The starting design is a 124-residue nanobody modelled against an SH3 domain-containing protein from Streptomyces. All structures and binding outcomes described here come from computation, not measurement.

Target sequence: MTKRSRPAAAAGLALGAALSLLGTAGTAEAAPAGTNGHATTVQAHSNLRDAPRTNSRIWGTTTKVTEAGVECYTRGQRVTAGGYTTDVWYLGTVIDYDIGHIYNNVWMWGGNVNVGADPAPGIPAC

Starting design: QVQLQESGGGLVQAGGSLRLSCAASGRTSSLNIMGWFRQAPGKEREFVAAVHLSFGTTYYADSVKGRFTISRDNAKNTVFLQMNSLKPEDTAVYYCAGLDPRTSGPSLEDNFYWGKGTQVTVSS

A model of the two together, with the target as the first chain:
Amino acid sequence: MTKRSRPAAAAGLALGAALSLLGTAGTAEAAPAGTNGHATTVQAHSNLRDAPRTNSRIWGTTTKVTEAGVECYTRGQRVTAGGYTTDVWYLGTVIDYDIGHIYNNVWMWGGNVNVGADPAPGIPAC
Amino acid sequence: QVQLQESGGGLVQAGGSLRLSCAASGRTSSLNIMGWFRQAPGKEREFVAAVHLSFGTTYYADSVKGRFTISRDNAKNTVFLQMNSLKPEDTAVYYCAGLDPRTSGPSLEDNFYWGKGTQVTVSS
């Protein structure tokens, strides 16, 4: 299933509002085959969590479309927001240099991560 | 238990270039991110660039994109910051930073290993 220009629903509640696939012109395969990790962005108002589920601790919430490096994915809680459903969650690093925070080893719901598809080609399973 | 040693700072004219190096030593367990911060007199320390040591993903502050390049020596725990097209506002002490892979969530300054810093001065 390829997600394209999908708005993350604001009513995703614990998932934040996002301009998912629509907010990025770069649906290109930034993480080609044979490469671990993937430079991308995470939508504004996305929760950065300690586990791949919505009843987990929130380390922080993005305030704008924010640079992220994705290490791997797992299948966790299935969530529906903004008409998009996925059980794919990404583990990665988010750098919010407006406030000087590096968020290491955080989970992001796939609907908020601008990688083109869930799971994205070229990103390994954890 | 990790020591970071910067080198390569100095005085350079505007428009010039410098290459900073940071070598990590001590505990052999790897840092997962290394990078650079800088601090000008009277200002708060600010992020400059970082690289994820496993994935090679690089990150840059907007103020340095297109002018600075971070890279890593594959055989050593050493990162480099190539600084081109330097401006007087790049004048600062540049600090190497390393992040322990065992942390999760936001990384505060006390969660980083820090180098002693190297002065970069860009004259007009």
């Amino acid at each position: 299933m390829t997600k394209r220009s999908r708005p993350a629903a604001a009513a995703g509640l614990a998932l934040g509002a996002a301009l998912s696939l629509l907010g990025t012109a770069g649906t290109a395969e930034a993480a080609p085959a044979g490469t671990n990790g993937h430079a991308t962005t995470v939508q504004a108002h996305s929760n950065l969590r300690d586990a791949p589920r919505t009843n987990s601790r929130i380390w922080g919430t993005t305030t704008k479309v924010t640079e992220a490096g994705v290490e791997c994915y797992t299948r966790g809680q299935r969530v529906t927001a903004g008409g998009y459903t996925t059980d794919v969650w990404y583990l990665g690093t988010v750098i919010d240099y407006d406030i000087g925070h590096i968020y290491n080893n955080v989970w992001m719901w796939g609907g908020n991560v601008n990688v083109g598809a869930d799971p994205a080609p070229g990103i390994p399973a954890c | 238990q990790v020591q970071l040693q910067e080198s390569g700072g100095g005085l350079v004219q505007a428009g010039g270039s410098l290459r900073l190096s940071c070598a990590a030593s001590g505990r052999t367990s790897s840092l997962n991110i290394m990078g650079w911060f800088r601090q000008a007199p009277g200002k708060e320390r600010e992020f400059v660039a970082a690289v994820h040591l496993s994935f090679g993903t690089t990150y840059y502050a907007d103020s340095v994109k297109g002018r600075f390049t971070i890279s890593r020596d594959n055989a050593k725990n050493t990162v480099f910051l190539q600084m081109n097209s330097l401006k007087p506002e790049d004048t600062a002490v540049y600090y190497c930073a390393g992040l322990d892979p065992r942390t999760s969530g936001p990384s505060l300054e006390d969660n980083f290993y820090w180098g002693k810093g190297t002065q970069v001065t860009v004259s007009s």

Numbering runs sequentially along each chain, without an antibody scheme. The binder's CDR2 lies across target Glu67 to Glu71 and reaches Asn36 to Ala39, while its framework meets target Glu67, Ile95 and Tyr97. CDR3 runs along the target strand from Ile102 to Asn105, making backbone hydrogen bonds. This design is the first lead, and each step makes substitutions in the current lead.

## Step 1: positions 50, 105 and 107

Alanine 50 goes to isoleucine, glycine 105 to asparagine and serine 107 to phenylalanine. Ala50 grazes target Ile95, while Gly105 and Ser107 pair with the backbone of target Asn104 and Ile102. The variant scores below the current lead. It cannot be placed reliably on the target, so contacts offer no explanation.

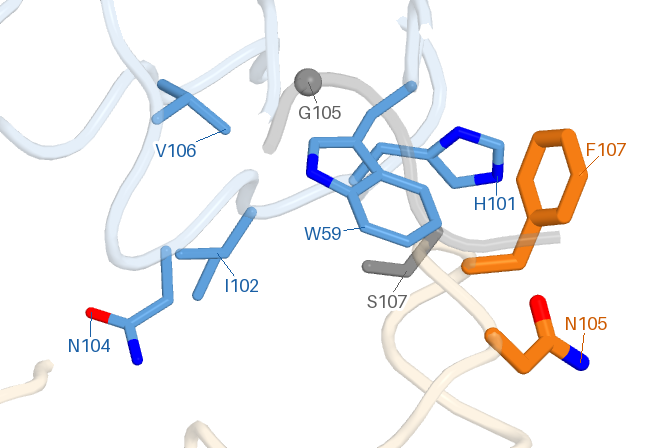
Serine 107 to phenylalanine and glycine 105 to asparagine, with old side chains gray, new ones orange, and target residues including Ile102 and Asn104 blue. In every panel, a dashed line is a polar contact in that particular model; the description keeps to bonds found in a majority of the models.

## Step 2: positions 59 and 103

The substitutions are tyrosine 59 to tryptophan and threonine 103 to isoleucine. The tyrosine rests on target Ala68, Gly69 and Ile95, and the threonine's backbone bonds to target Asn104. The pair is expected to enhance affinity and is carried forward.

The tryptophan hydrogen-bonds to the backbone of target Glu67 and covers Glu67, Gly69, Thr93 and Ile95. The isoleucine adds a backbone bond to target Asn105. The larger ring plausibly fits these strands better, though either substitution could contribute.

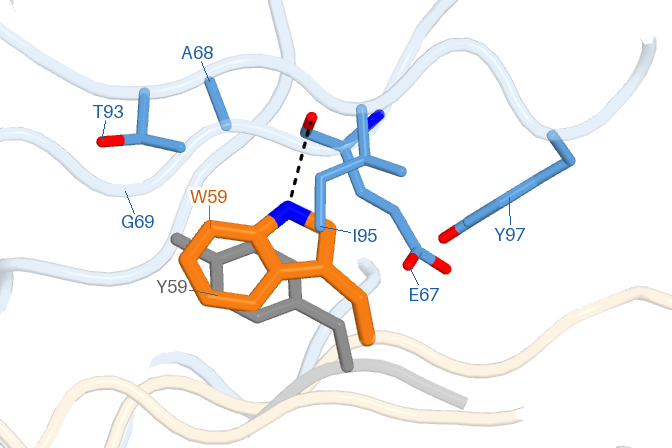
Tyrosine 59 to tryptophan, beside target Glu67, Thr93 and Ile95.

## Step 3: positions 55, 57 and 99

This step changes phenylalanine 55 to isoleucine, threonine 57 to serine and leucine 99 to tyrosine. On the target, the old residues contact His38 and Glu71, Ala39 and Gly69, and Ile102 and Asn104, respectively. The combination is predicted to be deleterious.

Ile55 still packs broadly, but Ser57 only skims the surface and Tyr99 loses target Ile102. Thinner packing at those two sites may be responsible.

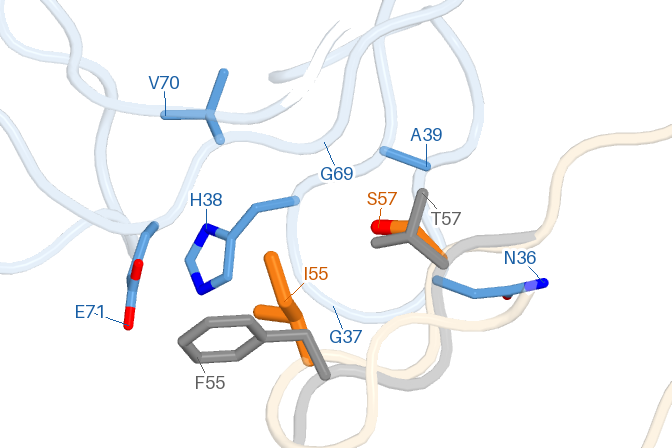
Phenylalanine 55 to isoleucine and threonine 57 to serine, near target His38, Ala39 and Gly69.

## Step 4: position 112

Phenylalanine 112, which lies against target Ile102, changes to leucine. The variant scores far above the current lead and replaces it.

Leu112 only brushes target Ile102, while the backbone of binder Pro101 gains a bond to target Asn104. A smaller side chain may let CDR3 settle differently, but the contacts do not explain so large a gain.

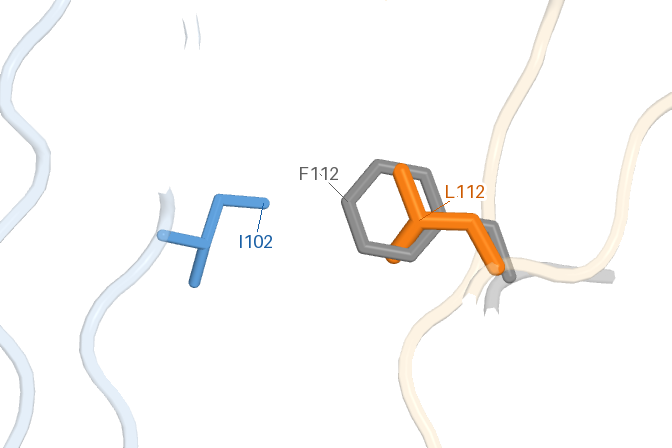
Phenylalanine 112 to leucine, next to target Ile102.

## Step 5: positions 55 and 102

Phenylalanine 55 to asparagine is paired with arginine 102 to threonine. The ring sits against target His38 and Glu71, whereas the arginine hardly reaches target Asn105. The result is expected to be a much weaker binder.

Asn55 makes only glancing contacts, Thr102 has no persistent partner, and binder Ser104 loses its bond to target Asn105. A small polar amide probably cannot replace the hydrophobic packing at 55, although that effect is not isolated.

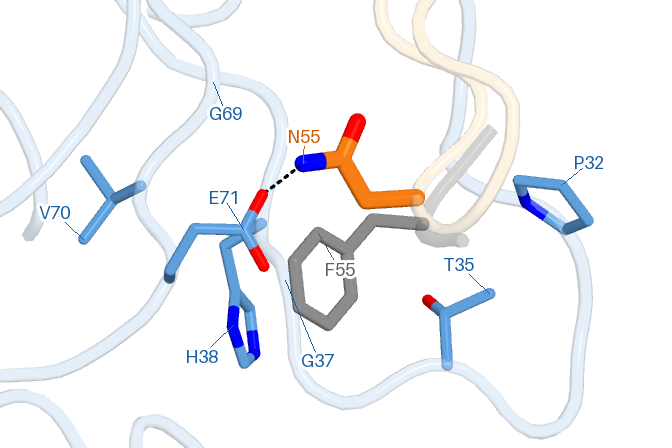
Phenylalanine 55 to asparagine, with target His38, Gly69 and Glu71.

## Step 6: positions 103 and 106

Isoleucine 103 returns to threonine, and proline 106 changes to serine. The isoleucine's backbone bonds to target Asn104 and Asn105, and the proline touches target Trp59 and Tyr103. These substitutions are expected to reduce affinity.

The threonine keeps both bonds, but Ser106 retains only target Tyr103. Lost nonpolar contact with this aromatic patch is a possible cause.

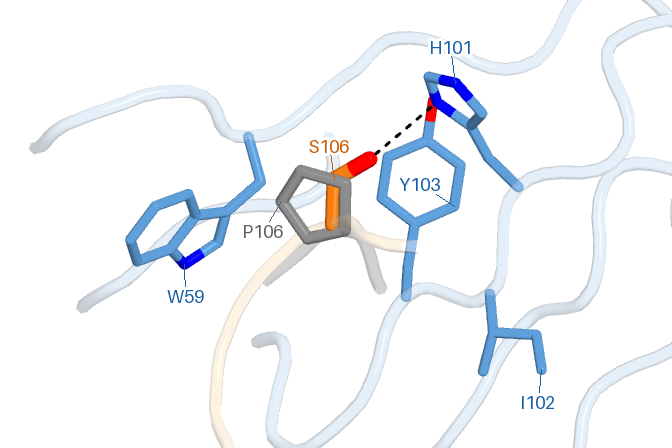
Proline 106 to serine, near target Trp59 and Tyr103.

## Step 7: positions 59 and 100

Tryptophan 59 goes back to tyrosine, alongside aspartate 100 to glutamine. The tryptophan spans target Glu67, Thr93 and Ile95, while the aspartate grazes target Asn104. This design scores far below the current lead.

The binder shifts, the backbone bond to target Glu67 disappears, and binder Asp62 approaches that same acidic residue. Poorer anchoring and charge repulsion may both contribute.

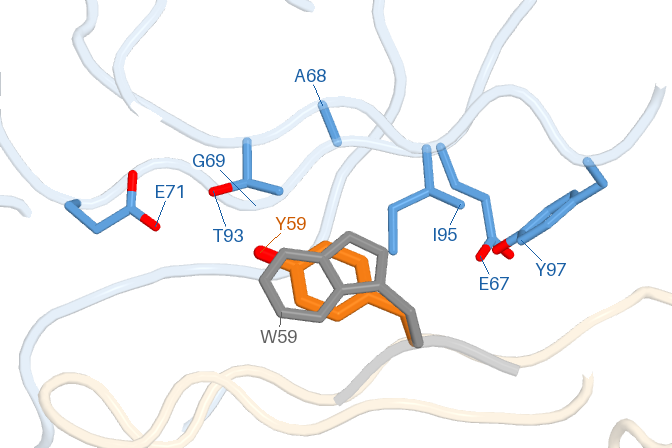
Tryptophan 59 to tyrosine, among target Glu67, Gly69 and Ile95.

## Step 8: positions 101, 102 and 105

The changes are proline 101 to serine, arginine 102 to tyrosine and glycine 105 to leucine. Pro101 and Gly105 make backbone bonds to target Asn104, and Arg102 skims target Asn105. The predicted effect is deleterious.

Ser101 and Tyr102 preserve their predecessors' contacts. Leu105 meets target Trp59 but gives up the backbone pairing, suggesting that glycine's flexibility suits this position.

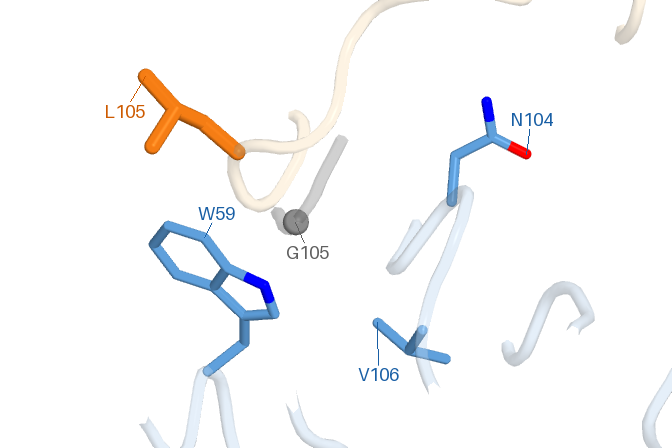
Glycine 105 to leucine, with target Trp59, Asn104 and Val106.

## Step 9: positions 59 and 103

Tryptophan 59 to threonine accompanies isoleucine 103 to asparagine. The former residue covers target Glu67, Thr93 and Ile95, and the latter bonds to target Asn104 and Asn105. Affinity is expected to fall sharply. No dependable pose emerges, so loss of the large ring is only a tentative explanation.

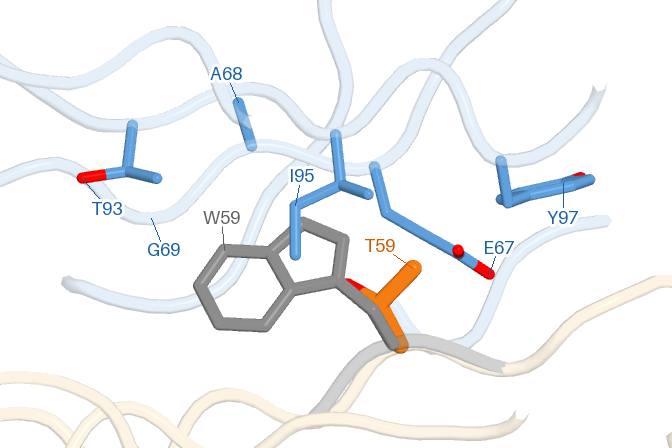
Tryptophan 59 to threonine, overlaid on the earlier design's pose near target Glu67, Thr93 and Ile95.

## Step 10: position 104

Serine 104, which hydrogen-bonds to target Asn105, changes to proline. The variant is expected to be a weaker binder.

Pro104 makes no lasting contact, and binder Pro101 and Ile103 lose backbone bonds to the target strand. Proline lacks both the hydroxyl and the backbone NH, and its ring probably distorts the loop.

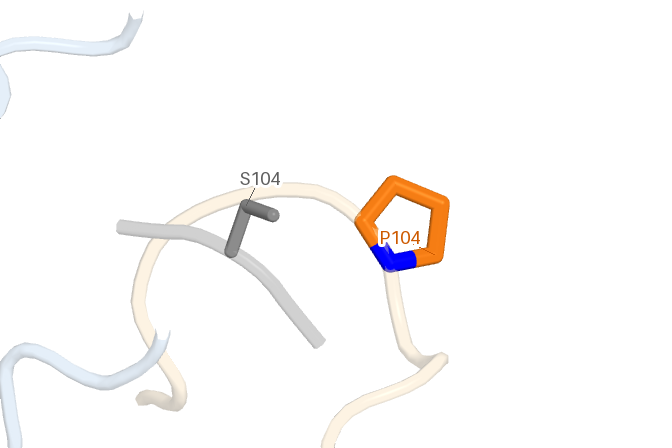
Serine 104 to proline, with the old binder overlaid on the new pose.

## Step 11: positions 59 and 106

This step combines tryptophan 59 to tyrosine with proline 106 to leucine. The tryptophan bonds to the backbone of target Glu67, and the proline lies against target Trp59 and Tyr103. The pair scores below the current lead.

The tyrosine bonds to the backbone of target Gly69 instead, and Leu106 contacts target His101 and Tyr103. Reduced coverage of target Glu67 may matter, but the two effects are not separated.

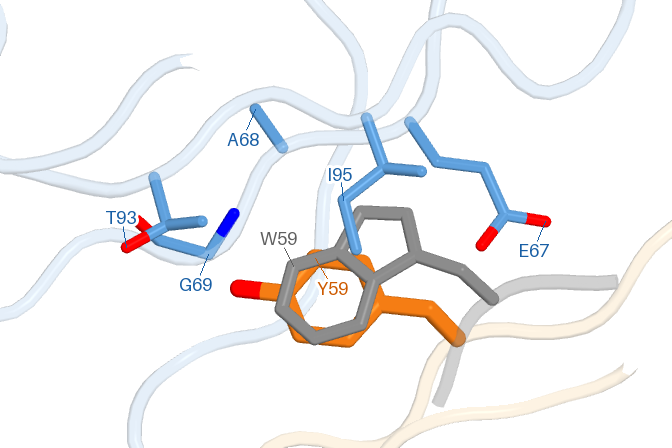
Tryptophan 59 to tyrosine, beside target Glu67, Ala68 and Gly69.

## Step 12: positions 55 and 106

Phenylalanine 55 to leucine now joins proline 106 to leucine. The phenylalanine contacts target His38 and Glu71, and the proline target Trp59 and Tyr103. The combination is predicted to be beneficial and becomes the current lead.

Leu55 rests on target His38 and Gly69, and Leu106 on target His101 and Tyr103. Binder Phe47, Lys65 and Leu112 also gain packing, so the two leucines may together allow closer seating.

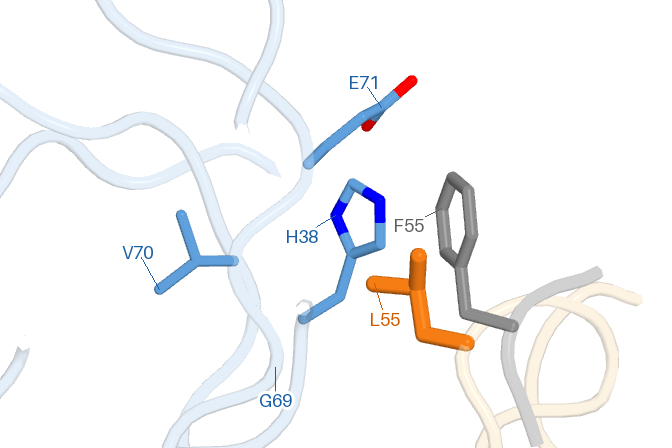
Phenylalanine 55 to leucine, near target His38 and Gly69.

## Step 13: positions 99, 107 and 112

Leucine 99 changes to isoleucine, serine 107 to aspartate and leucine 112 to isoleucine. Leu99 touches target Asn104, while the other two engage target Ile102. The set is expected to reduce affinity greatly.

Asp107 keeps the backbone pairing, but Ile99 switches to target Ile102 and Ile112 nearly loses it. Branching close to the backbone, or a new charge beside a hydrophobic residue, could be the cause.

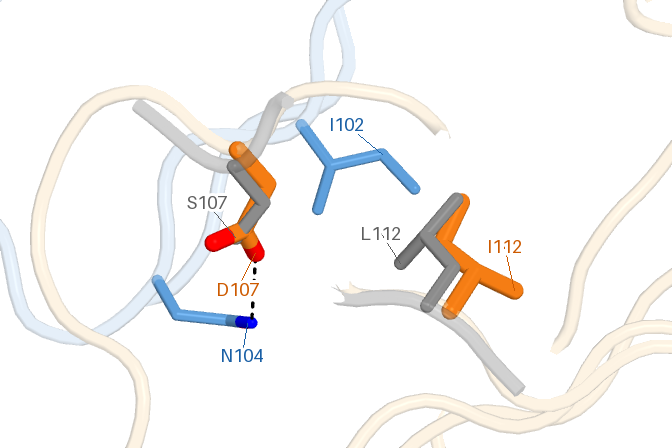
Serine 107 to aspartate and leucine 112 to isoleucine, with target Ile102 and Asn104.

## Step 14: positions 55, 103 and 106

The substitutions are leucine 55 to phenylalanine, isoleucine 103 to arginine and leucine 106 to glutamine. Their former target partners are His38 and Gly69, Asn104, and His101 and Tyr103, respectively. A much weaker binder is predicted.

Phe55 contacts target His38 and Glu71, Arg103 loses its backbone bond, and Gln106 moves to target Trp59. Binder Ser107 also unpairs from target Ile102, suggesting that the polar replacements loosen CDR3.

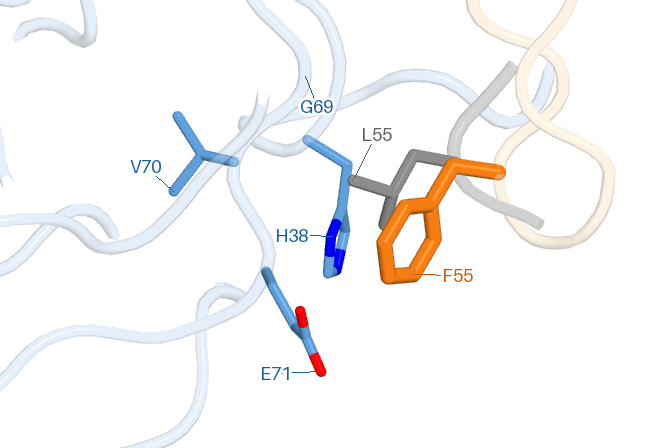
Leucine 55 to phenylalanine, beside target His38 and Glu71.

## Step 15: positions 33, 56 and 58

Isoleucine 33 goes to valine, glycine 56 to leucine and threonine 58 to tyrosine. Ile33 rests on target Thr93, while the other two make only marginal contacts around target Ala31. The variant scores above the current lead and takes its place.

Val33 makes lighter contact, but Leu56 reaches target Gly34 and Asn36, and Tyr58 covers target Ala33. The larger side chains plausibly extend the interface onto this loop, though none is tested alone.

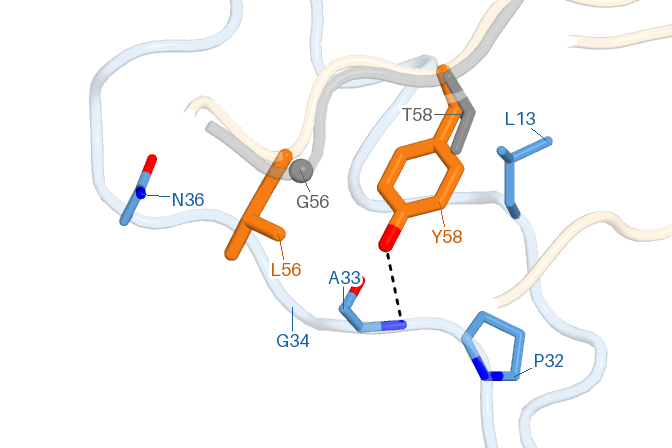
Glycine 56 to leucine and threonine 58 to tyrosine near target Ala33, Gly34 and Asn36, with the old binder overlaid on the new pose.

## Step 16: positions 57 and 106

Threonine 57 and leucine 106 both change to phenylalanine. The threonine sits against target Ala39 and Glu67 to Gly69, and the leucine against target His101 and Tyr103. This is predicted to be strongly deleterious.

Both rings keep the same partners, but binder Phe47, His52 and Ser54 lose contacts while Asp62 and Lys65 gain some. The added bulk may tilt the binder unfavorably.

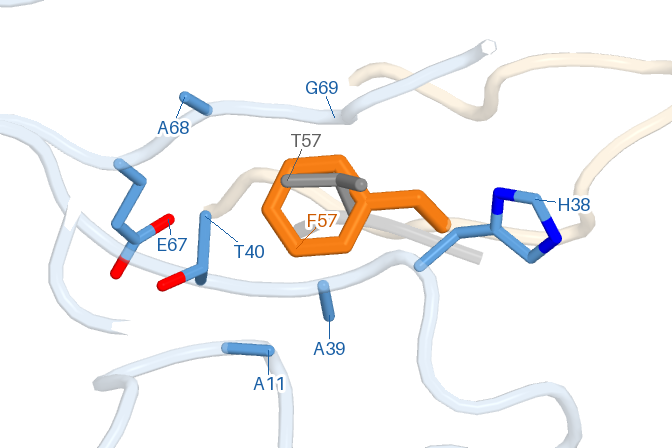
Threonine 57 to phenylalanine, among target Ala39, Glu67 and Gly69.

## Step 17: position 59

Tryptophan 59 to tyrosine is made alone. The tryptophan bonds to the backbone of target Glu67 and covers Glu67 and Thr93 to Ile95. The variant scores far below the current lead.

The tyrosine bonds to the backbone of target Gly69 and no longer packs against target Thr93 or Val94. This isolates the preference for tryptophan, probably because its larger ring bridges both strands more fully.

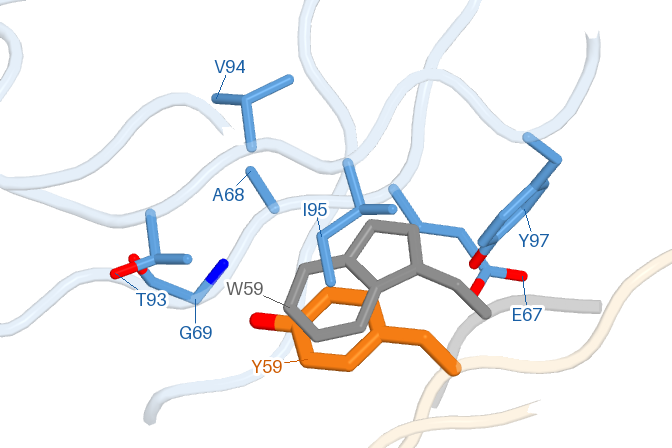
Tryptophan 59 to tyrosine, with target Glu67, Gly69, Thr93 and Val94.

## The resulting design

The best design comes from step 15, retains the substitutions of steps 2, 4 and 12, and scores far above the start, with a confidently predicted interface.

Final sequence: QVQLQESGGGLVQAGGSLRLSCAASGRTSSLNVMGWFRQAPGKEREFVAAVHLSLLTYWYADSVKGRFTISRDNAKNTVFLQMNSLKPEDTAVYYCAGLDPRISGLSLEDNLYWGKGTQVTVSS

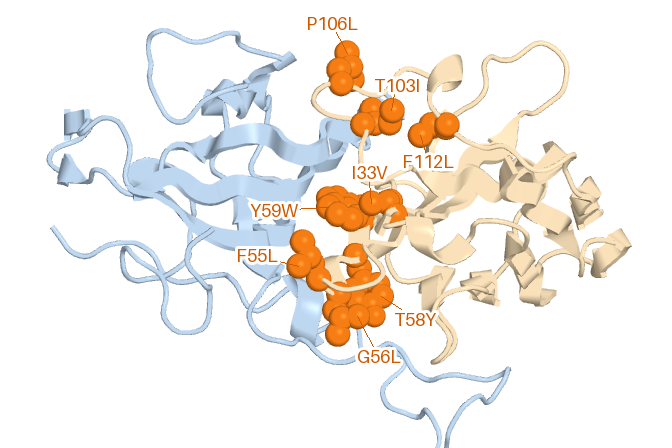
The whole final complex, with the target pale blue, the binder pale orange and side chains that differ from the start as orange spheres.

In CDR2, the predictions favor tryptophan at binder position 59, bridging target Glu67 and Thr93 to Ile95. Evidence from combined substitutions also supports hydrophobic leucine at 55 against target His38, compact threonine at 57, and leucine and tyrosine at 56 and 58 on the target loop from Ala33 to Asn36.

In CDR3, they favor a backbone that can hydrogen-bond along target Ile102 to Asn105, as it does with binder Pro101, Ile103, Ser104, Gly105 and Ser107. Leucine suits binder position 106, beside target His101 and Tyr103, and is strongly preferred to phenylalanine at 112.

The predictions most directly disfavor tyrosine at binder position 59 and proline at 104. Less certainly, because other substitutions accompany them, they argue against a small polar residue at 55, a bulky ring at 57, polar residues at 103 and 106, and replacing binder Gly105 or Ser107.